Engineer: The target is a restriction endonuclease type IV Mrr domain-containing protein.

Target sequence: MSTSPTQLTLKALRKQGYRAAVVEKWNHHVKIRQDLFGIIDVLAVGNGETVAVQCTTYSNVSSRVNKIADSDAIDDIRDAGWKVLVHGWRKPKHRWECREVDVS

Starting nanobody, numbered sequentially like the target: QGQLVESGGGLVQPGGSLRLSCADAGDFFRVYPFAWYRQAPGKERELVARIRAKGRTDYADFVKGRFTISRDNAKSTLYLQMNSLKPEDTAMYYCARVRGNSTDPSLPYWGQGTRVTVSA

A model of the two together, with the target as the first chain:
Amino acid sequence: MSTSPTQLTLKALRKQGYRAAVVEKWNHHVKIRQDLFGIIDVLAVGNGETVAVQCTTYSNVSSRVNKIADSDAIDDIRDAGWKVLVHGWRKPKHRWECREVDVS
Amino acid sequence: QGQLVESGGGLVQPGGSLRLSCADAGDFFRVYPFAWYRQAPGKERELVARIRAKGRTDYADFVKGRFTISRDNAKSTLYLQMNSLKPEDTAMYYCARVRGNSTDPSLPYWGQGTRVTVSA
């Protein structure tokens, strides 16, 4: 039994009242993970907003923030008024922790 | 976040120049778009210039080529070069992090501002 960062973010957003869905997929033909617009794993709507989240491990947060900043899509996503987050998960003791960086 | 400090303001004669700086002590400066705003006494705060993370800039119409916004990602610093200053440019100048094409800051954190006074 393993819990992925994507599943953790999905659960957290639903607890906050969002309607959330996983929007990345594994492509078996080319052996790659295909994120929505190259940078989004979970998309959520609710609370008057659209929230896009890249989900990763705690140690990879900075790498993913930089990937989003370098993306061809981020300016269009920002112009659309979406909230863009990076969630970095770890379990250093008995509880999951999330480092959240708002990259909107 | 919320760690923006403006400097470089002062008293200058009409036609003069000033360079404002905005230092960001936070993480990930290079990731975000930023903007300069100003507020003259008795007026509402207004956008002056905006720069996206990848360097694209937008200016308010009243700037008319006199000001240049820029960023130095290595120093985590935003700049506003102000040339050909006029008395109507007298205001408090603030930097802020913004979202895309929004004229509203994405965070509640403004710097303390730096005062520019243009008088004969």

Analyst: Every structure and binding outcome here is a computational prediction, not an experimental measurement.

Engineer: What does R99P do in the binder's CDR3?

Analyst: Predicted affinity decreases. Binder Arg99 rests against target Ser104, whereas the proline design has no reliable pose. Proline removes a long side chain and restricts the backbone, and either could matter. The starting sequence remains the template.

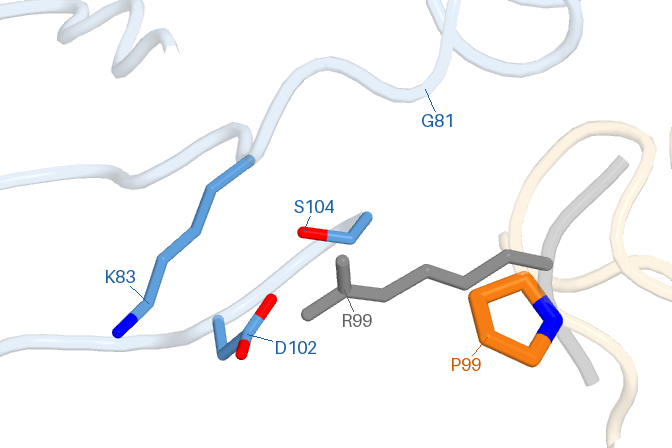
R99P, with the old side chain gray, the new one orange, and target Gly81, Lys83, Asp102 and Ser104 blue. Each close-up shows one of several predicted models, with close polar atoms joined by dashes; the text goes by what most predictions agree on, which may be fewer bonds.

Engineer: How about F28Y with R30Q in CDR1?

Analyst: Predicted binding is about the same, so the template stays. Binder Tyr28 keeps phenylalanine's packing against target Ser62, Val65 and Val101, adding hydrogen bonds to target Ser62 and Arg99. Binder Gln30 still hydrogen-bonds to target Asn66 but loses arginine's salt bridge to Asp70. Gains and losses may cancel.

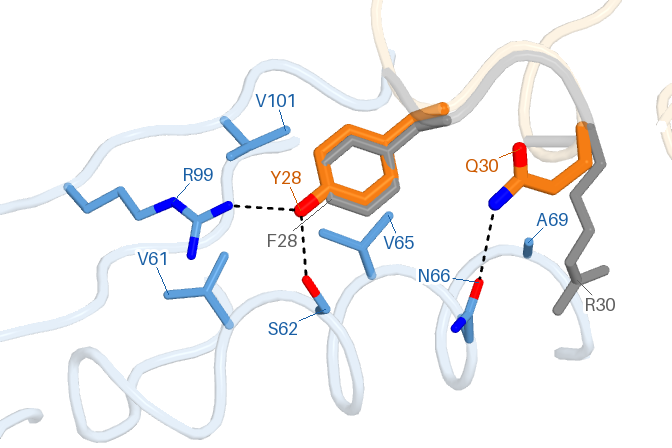
F28Y and R30Q beside target Ser62, Val65, Asn66, Arg99 and Val101.

Engineer: And V31Q, Y32N and R52I together?

Analyst: That is a large predicted loss, with no dependable pose. In the template, binder Val31 and Tyr32 cover a patch including target Val65, Ala69 and Val103, while binder Arg52 pairs with target Asp79. Polar amides probably suit that nonpolar patch poorly, and isoleucine cannot form the salt bridge.

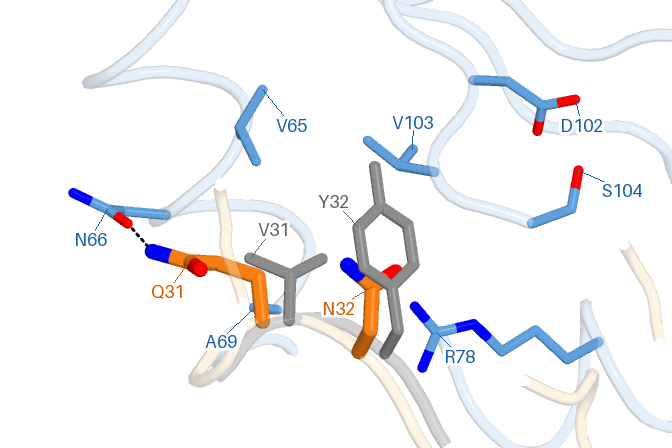
V31Q and Y32N near target Val65, Ala69, Asp102 and Val103.

Engineer: What happens with Y32F and A53Y?

Analyst: The design is predicted to bind far worse, and its placement is uncertain. Phenylalanine lacks the hydroxyl that binder Tyr32 offers the backbone of target Asp102. Binder Ala53, in CDR2, only grazes target Arg78, and tyrosine may not fit there. Either mutation could be responsible.

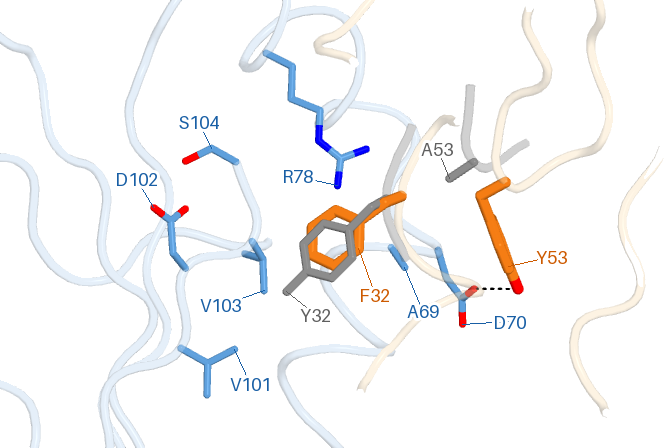
Y32F and A53Y with target Ala69, Asp70, Arg78 and Asp102.

Engineer: What about Y32A alone?

Analyst: Predicted affinity decreases sharply, and no convincing pose emerges. Alanine can supply neither tyrosine's hydrogen bond to the target backbone nor its packing against target Asp102 and Val103. This single mutation suggests that binder Tyr32 is an anchor.

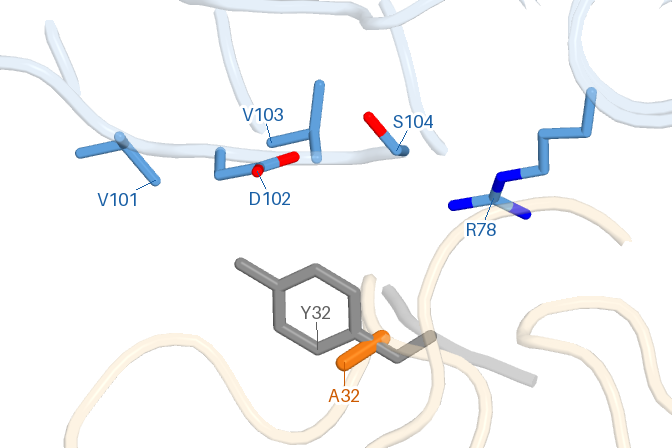
Y32A beside target Val101, Asp102, Val103 and Ser104.

Engineer: How do R52D and R97N fare?

Analyst: They are predicted to diminish binding greatly, leaving the pose unresolved. Binder Arg52 and Arg97 form salt bridges with target Asp79 and Asp102, respectively. The mutations remove those positive charges, and the new aspartate may repel its acidic neighbors.

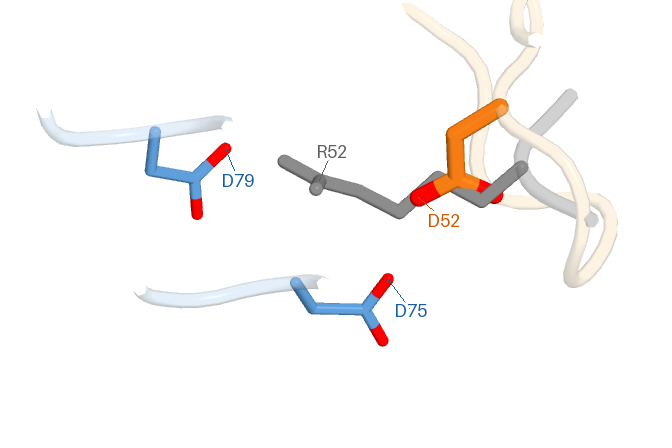
R52D near target Asp75 and Asp79.

Engineer: What comes of A53S with P108A?

Analyst: Predicted affinity increases, and this becomes the template. Binder Ser53 hydrogen-bonds to target Arg78, which alanine hardly reaches. Binder Pro33, Lys54 and Asn101 also gain contacts with target Arg78, Asp72 and Asp79, respectively. Binder position 108, in CDR3, makes no lasting contact either way, so serine is the likelier contributor, though no design isolates it.

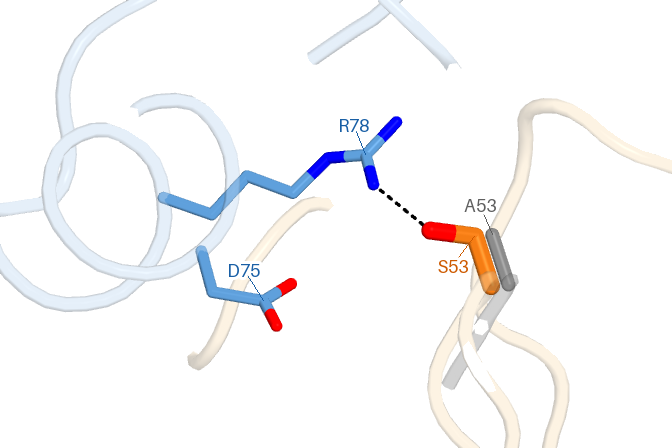
A53S with target Asp75 and Arg78.

Engineer: What does R99S do to that template?

Analyst: It brings a large predicted loss. Binder Arg99 lies against target Lys83 and Ser104, while serine only brushes Ser104. The small polar side chain probably covers too little of this surface.

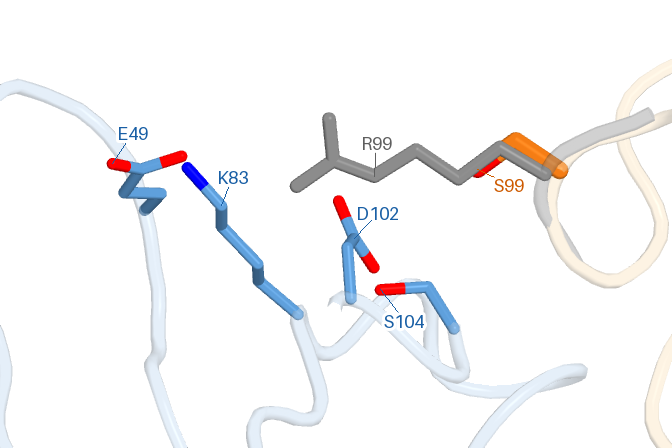
R99S near target Glu49, Lys83, Asp102 and Ser104.

Engineer: And the combination of R52N, K54E and R99D?

Analyst: It is predicted to bind far worse, with no trustworthy pose. The template's Arg52 and Lys54 pair with target Asp79 and Asp72, and its Arg99 lies along target Lys83 and Ser104. Replacing them with neutral or acidic residues probably turns attraction to this acidic surface into repulsion.

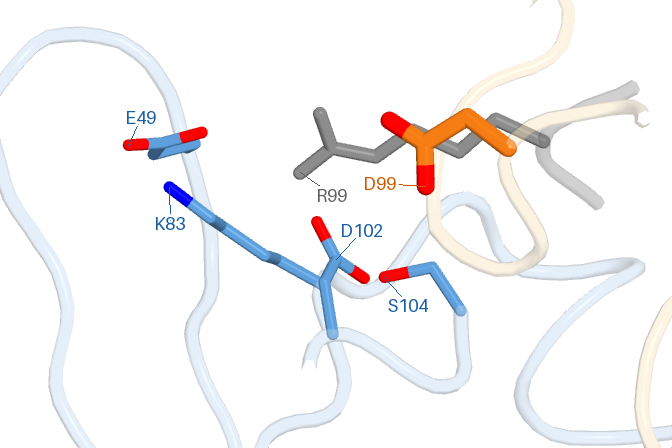
R99D laid onto the template's pose, beside target Glu49, Lys83, Asp102 and Ser104.

Engineer: How about D27W, R97H and R99E?

Analyst: Predicted affinity decreases. Binder positions 27 and 97 have little steady contact before or after. Binder Glu99 still meets target Ser104, but loses the packing against Lys83 and puts a negative charge near Asp102. That repulsion may contribute, as may binder Lys54 losing its hydrogen bond to the backbone of target Ser71.

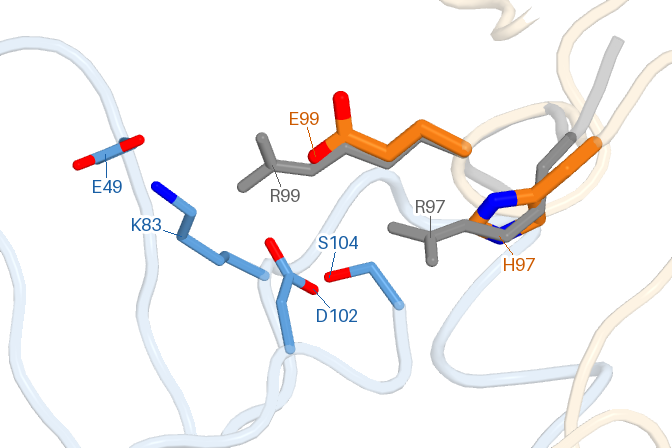
R99E and R97H with target Glu49, Lys83, Asp102 and Ser104.

Engineer: What is the effect of S53Y?

Analyst: It is predicted to diminish binding severely, and the binder cannot be placed reliably. A bulky ring replaces the serine that hydrogen-bonds to target Arg78. Since alanine is also accommodated here, crowding seems a likelier cause than the lost bond alone.

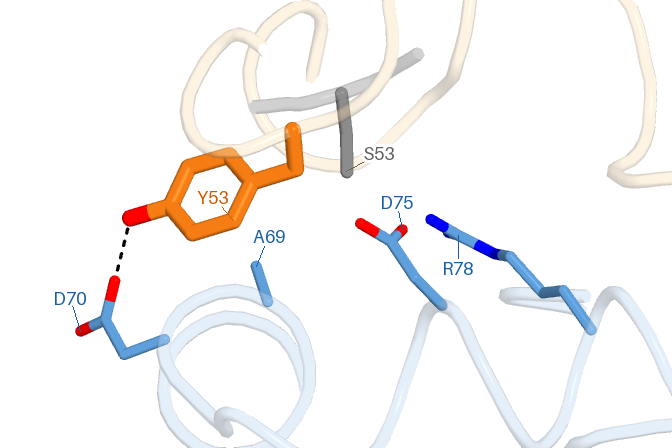
S53Y among target Ala69, Asp70, Asp75 and Arg78.

Engineer: What about R30M, R52K and G100Y?

Analyst: The predicted loss is large, with no settled pose. Methionine cannot reproduce binder Arg30's polar contacts with target Asn66 and Asp70. Lysine keeps the charge facing target Asp79 but has less reach, and tyrosine adds bulk where binder Gly100 skims target Arg78 and Ser104. Their effects cannot be separated.

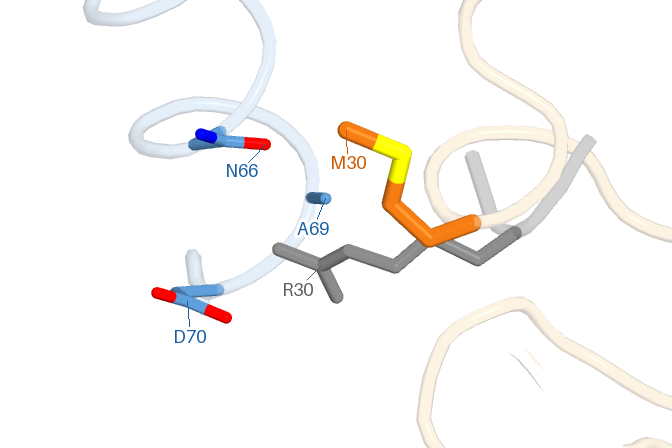
R30M beside target Asn66, Ala69 and Asp70.

Engineer: How does N101F in CDR3 fare?

Analyst: It is predicted to boost binding and joins the template. Binder Asn101 hydrogen-bonds to and rests against target Asp79; Phe101 bonds to it through its own backbone. Binder Arg99 trades target Lys83 for packing against Arg78 and a hydrogen bond to Gly81's backbone. Binder Arg52 gains contact with target Asp75, while binder Lys54 loses its salt bridge. The benefit may come from these rearrangements, since the ring has no clear partner.

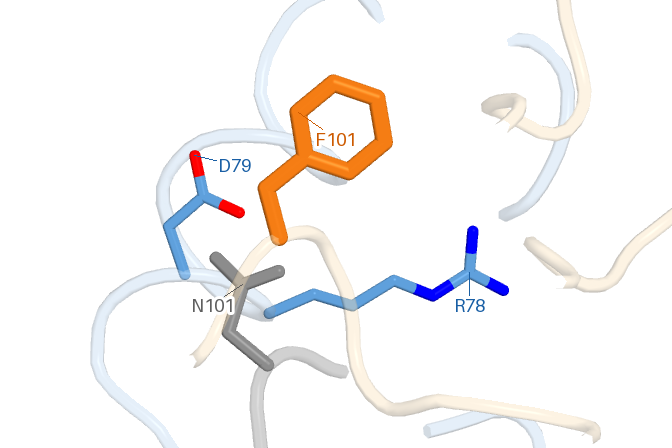
N101F near target Arg78 and Asp79.

Engineer: And S53F with R99Y?

Analyst: Predicted affinity decreases steeply, and the pose is uncertain. Binder Ser53 now only brushes target Ala69 and Arg78, but phenylalanine may crowd that space, as tyrosine seems to. Binder Tyr99 may also fail to match arginine's fit along target Arg78, Gly81, Trp82 and Ser104.

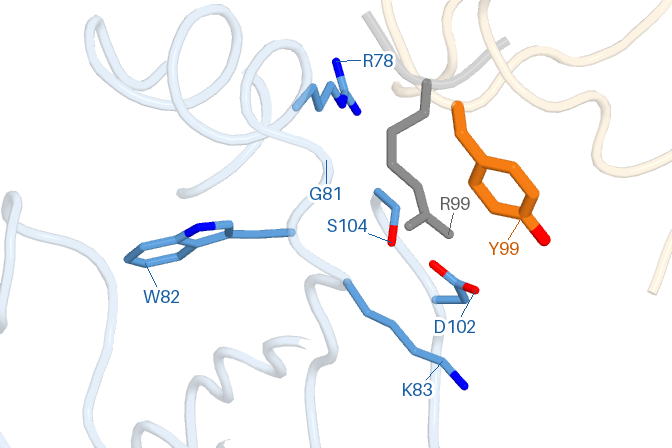
R99Y with target Arg78, Gly81, Trp82 and Ser104.

Engineer: What do R30Y, V31W and P33E do in CDR1?

Analyst: The design is predicted to bind much worse and finds no reliable pose. Binder Arg30's charge opposite target Asp70 is gone, and glutamate replaces the proline against target Arg78. Tryptophan may be too large for valine's place on target Val65 and Ala69, though no single mutation can be blamed.

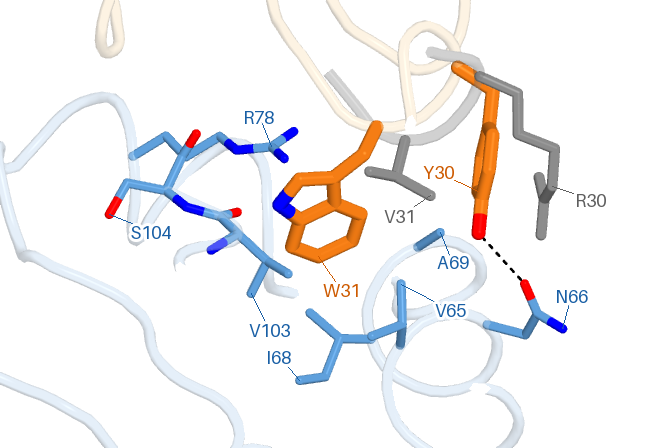
V31W and R30Y near target Val65, Asn66, Ala69 and Arg78.

Engineer: What do R30H, P33D and V98I do?

Analyst: They give a predicted gain and all enter the template. Binder Asp33 replaces proline's packing against target Arg78 with a salt bridge, though it sits near the like-charged target Asp75. Binder His30 keeps the hydrogen bond to target Asn66 but loses the bridge to Asp70, which binder Lys54 now leans against. Binder Ile98, like valine, only grazes target Ser104. The new salt bridge plausibly helps, but its effect is not isolated.

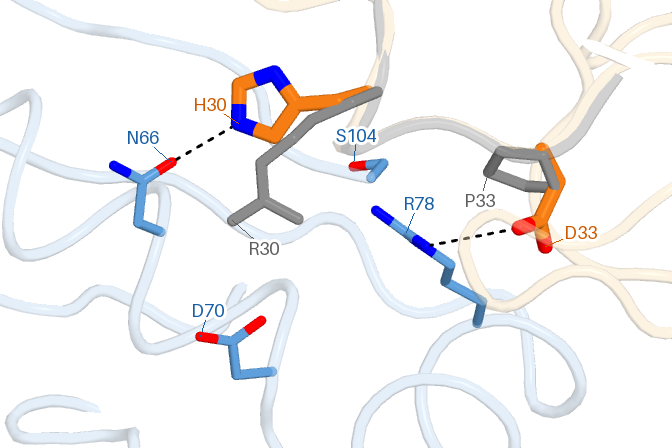
R30H and P33D beside target Asn66, Asp70 and Arg78.

Engineer: How about F101H?

Analyst: Predicted affinity is essentially unchanged, so the template keeps Phe101. Histidine retains the hydrogen bond from the binder's backbone to target Asp79 and adds packing against it. Either ring appears compatible with that backbone contact.

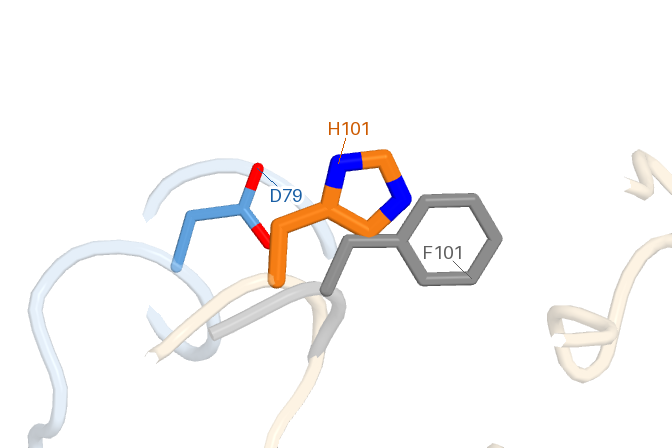
F101H next to target Asp79.

Engineer: And R99I?

Analyst: It is predicted to bind about equally well, and the template keeps Arg99. Isoleucine retains contact with target Ser104 but gives up Arg78, Gly81 and Lys83. Binder Arg97 gains a hydrogen bond to the backbone of target Ser104, which may compensate.

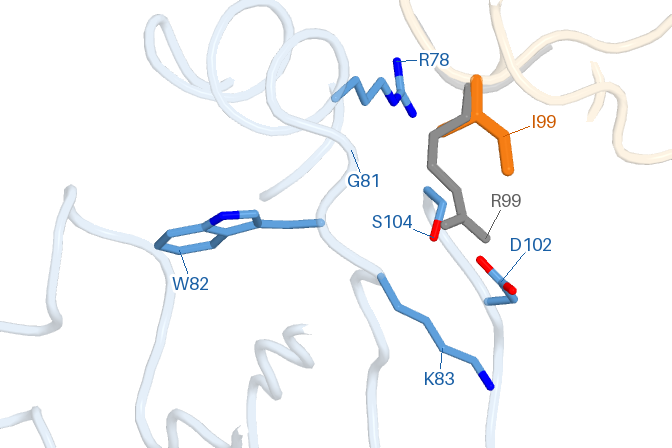
R99I among target Arg78, Gly81, Lys83 and Ser104.

Engineer: Which design comes out best overall?

Analyst: The template carrying R30H, P33D, A53S, V98I, N101F and P108A. It is predicted to bind far better than the start, with a confidently modelled interface.

Its sequence: QGQLVESGGGLVQPGGSLRLSCADAGDFFHVYDFAWYRQAPGKERELVARIRSKGRTDYADFVKGRFTISRDNAKSTLYLQMNSLKPEDTAMYYCARIRGFSTDPSLAYWGQGTRVTVSA

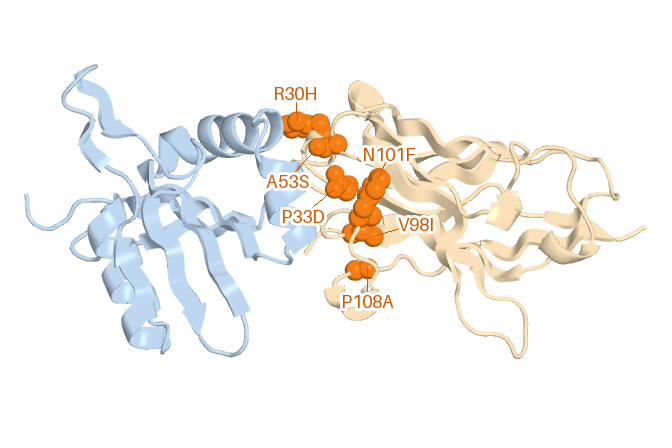
The final complex, with the target pale blue, the binder pale orange and side chains that differ from the start as orange spheres.

Engineer: What does this target want from a binder?

Analyst: In CDR1, the predictions favor nonpolar packing edged with polar contacts. An aromatic residue at binder position 28 and a compact valine at 31 cover the target helix around Val65, while binder Tyr32 rests on target Val103 and bonds to Asp102's backbone. Binder position 30 suits a hydrogen-bonding partner for target Asn66, and aspartate at 33 can pair with target Arg78.

Positive residues in the other loops complement the target's acidic surface: binder Arg52 meets target Asp75 and Asp79, binder Lys54 lies by target Asp70, and binder Arg97 pairs with target Asp102. Binder position 53 favors a small side chain, and 101 favors phenylalanine or histidine, with its backbone bonding to target Asp79. Binder position 99 suits arginine or, at least in the final template, isoleucine.

The predictions argue against stripping the binder's Tyr32 ring, placing an aromatic residue at 53, or putting serine or proline at 99. Less directly, the combined mutations warn against bulk at binder position 31 and negative charge at 52, 54 or 99.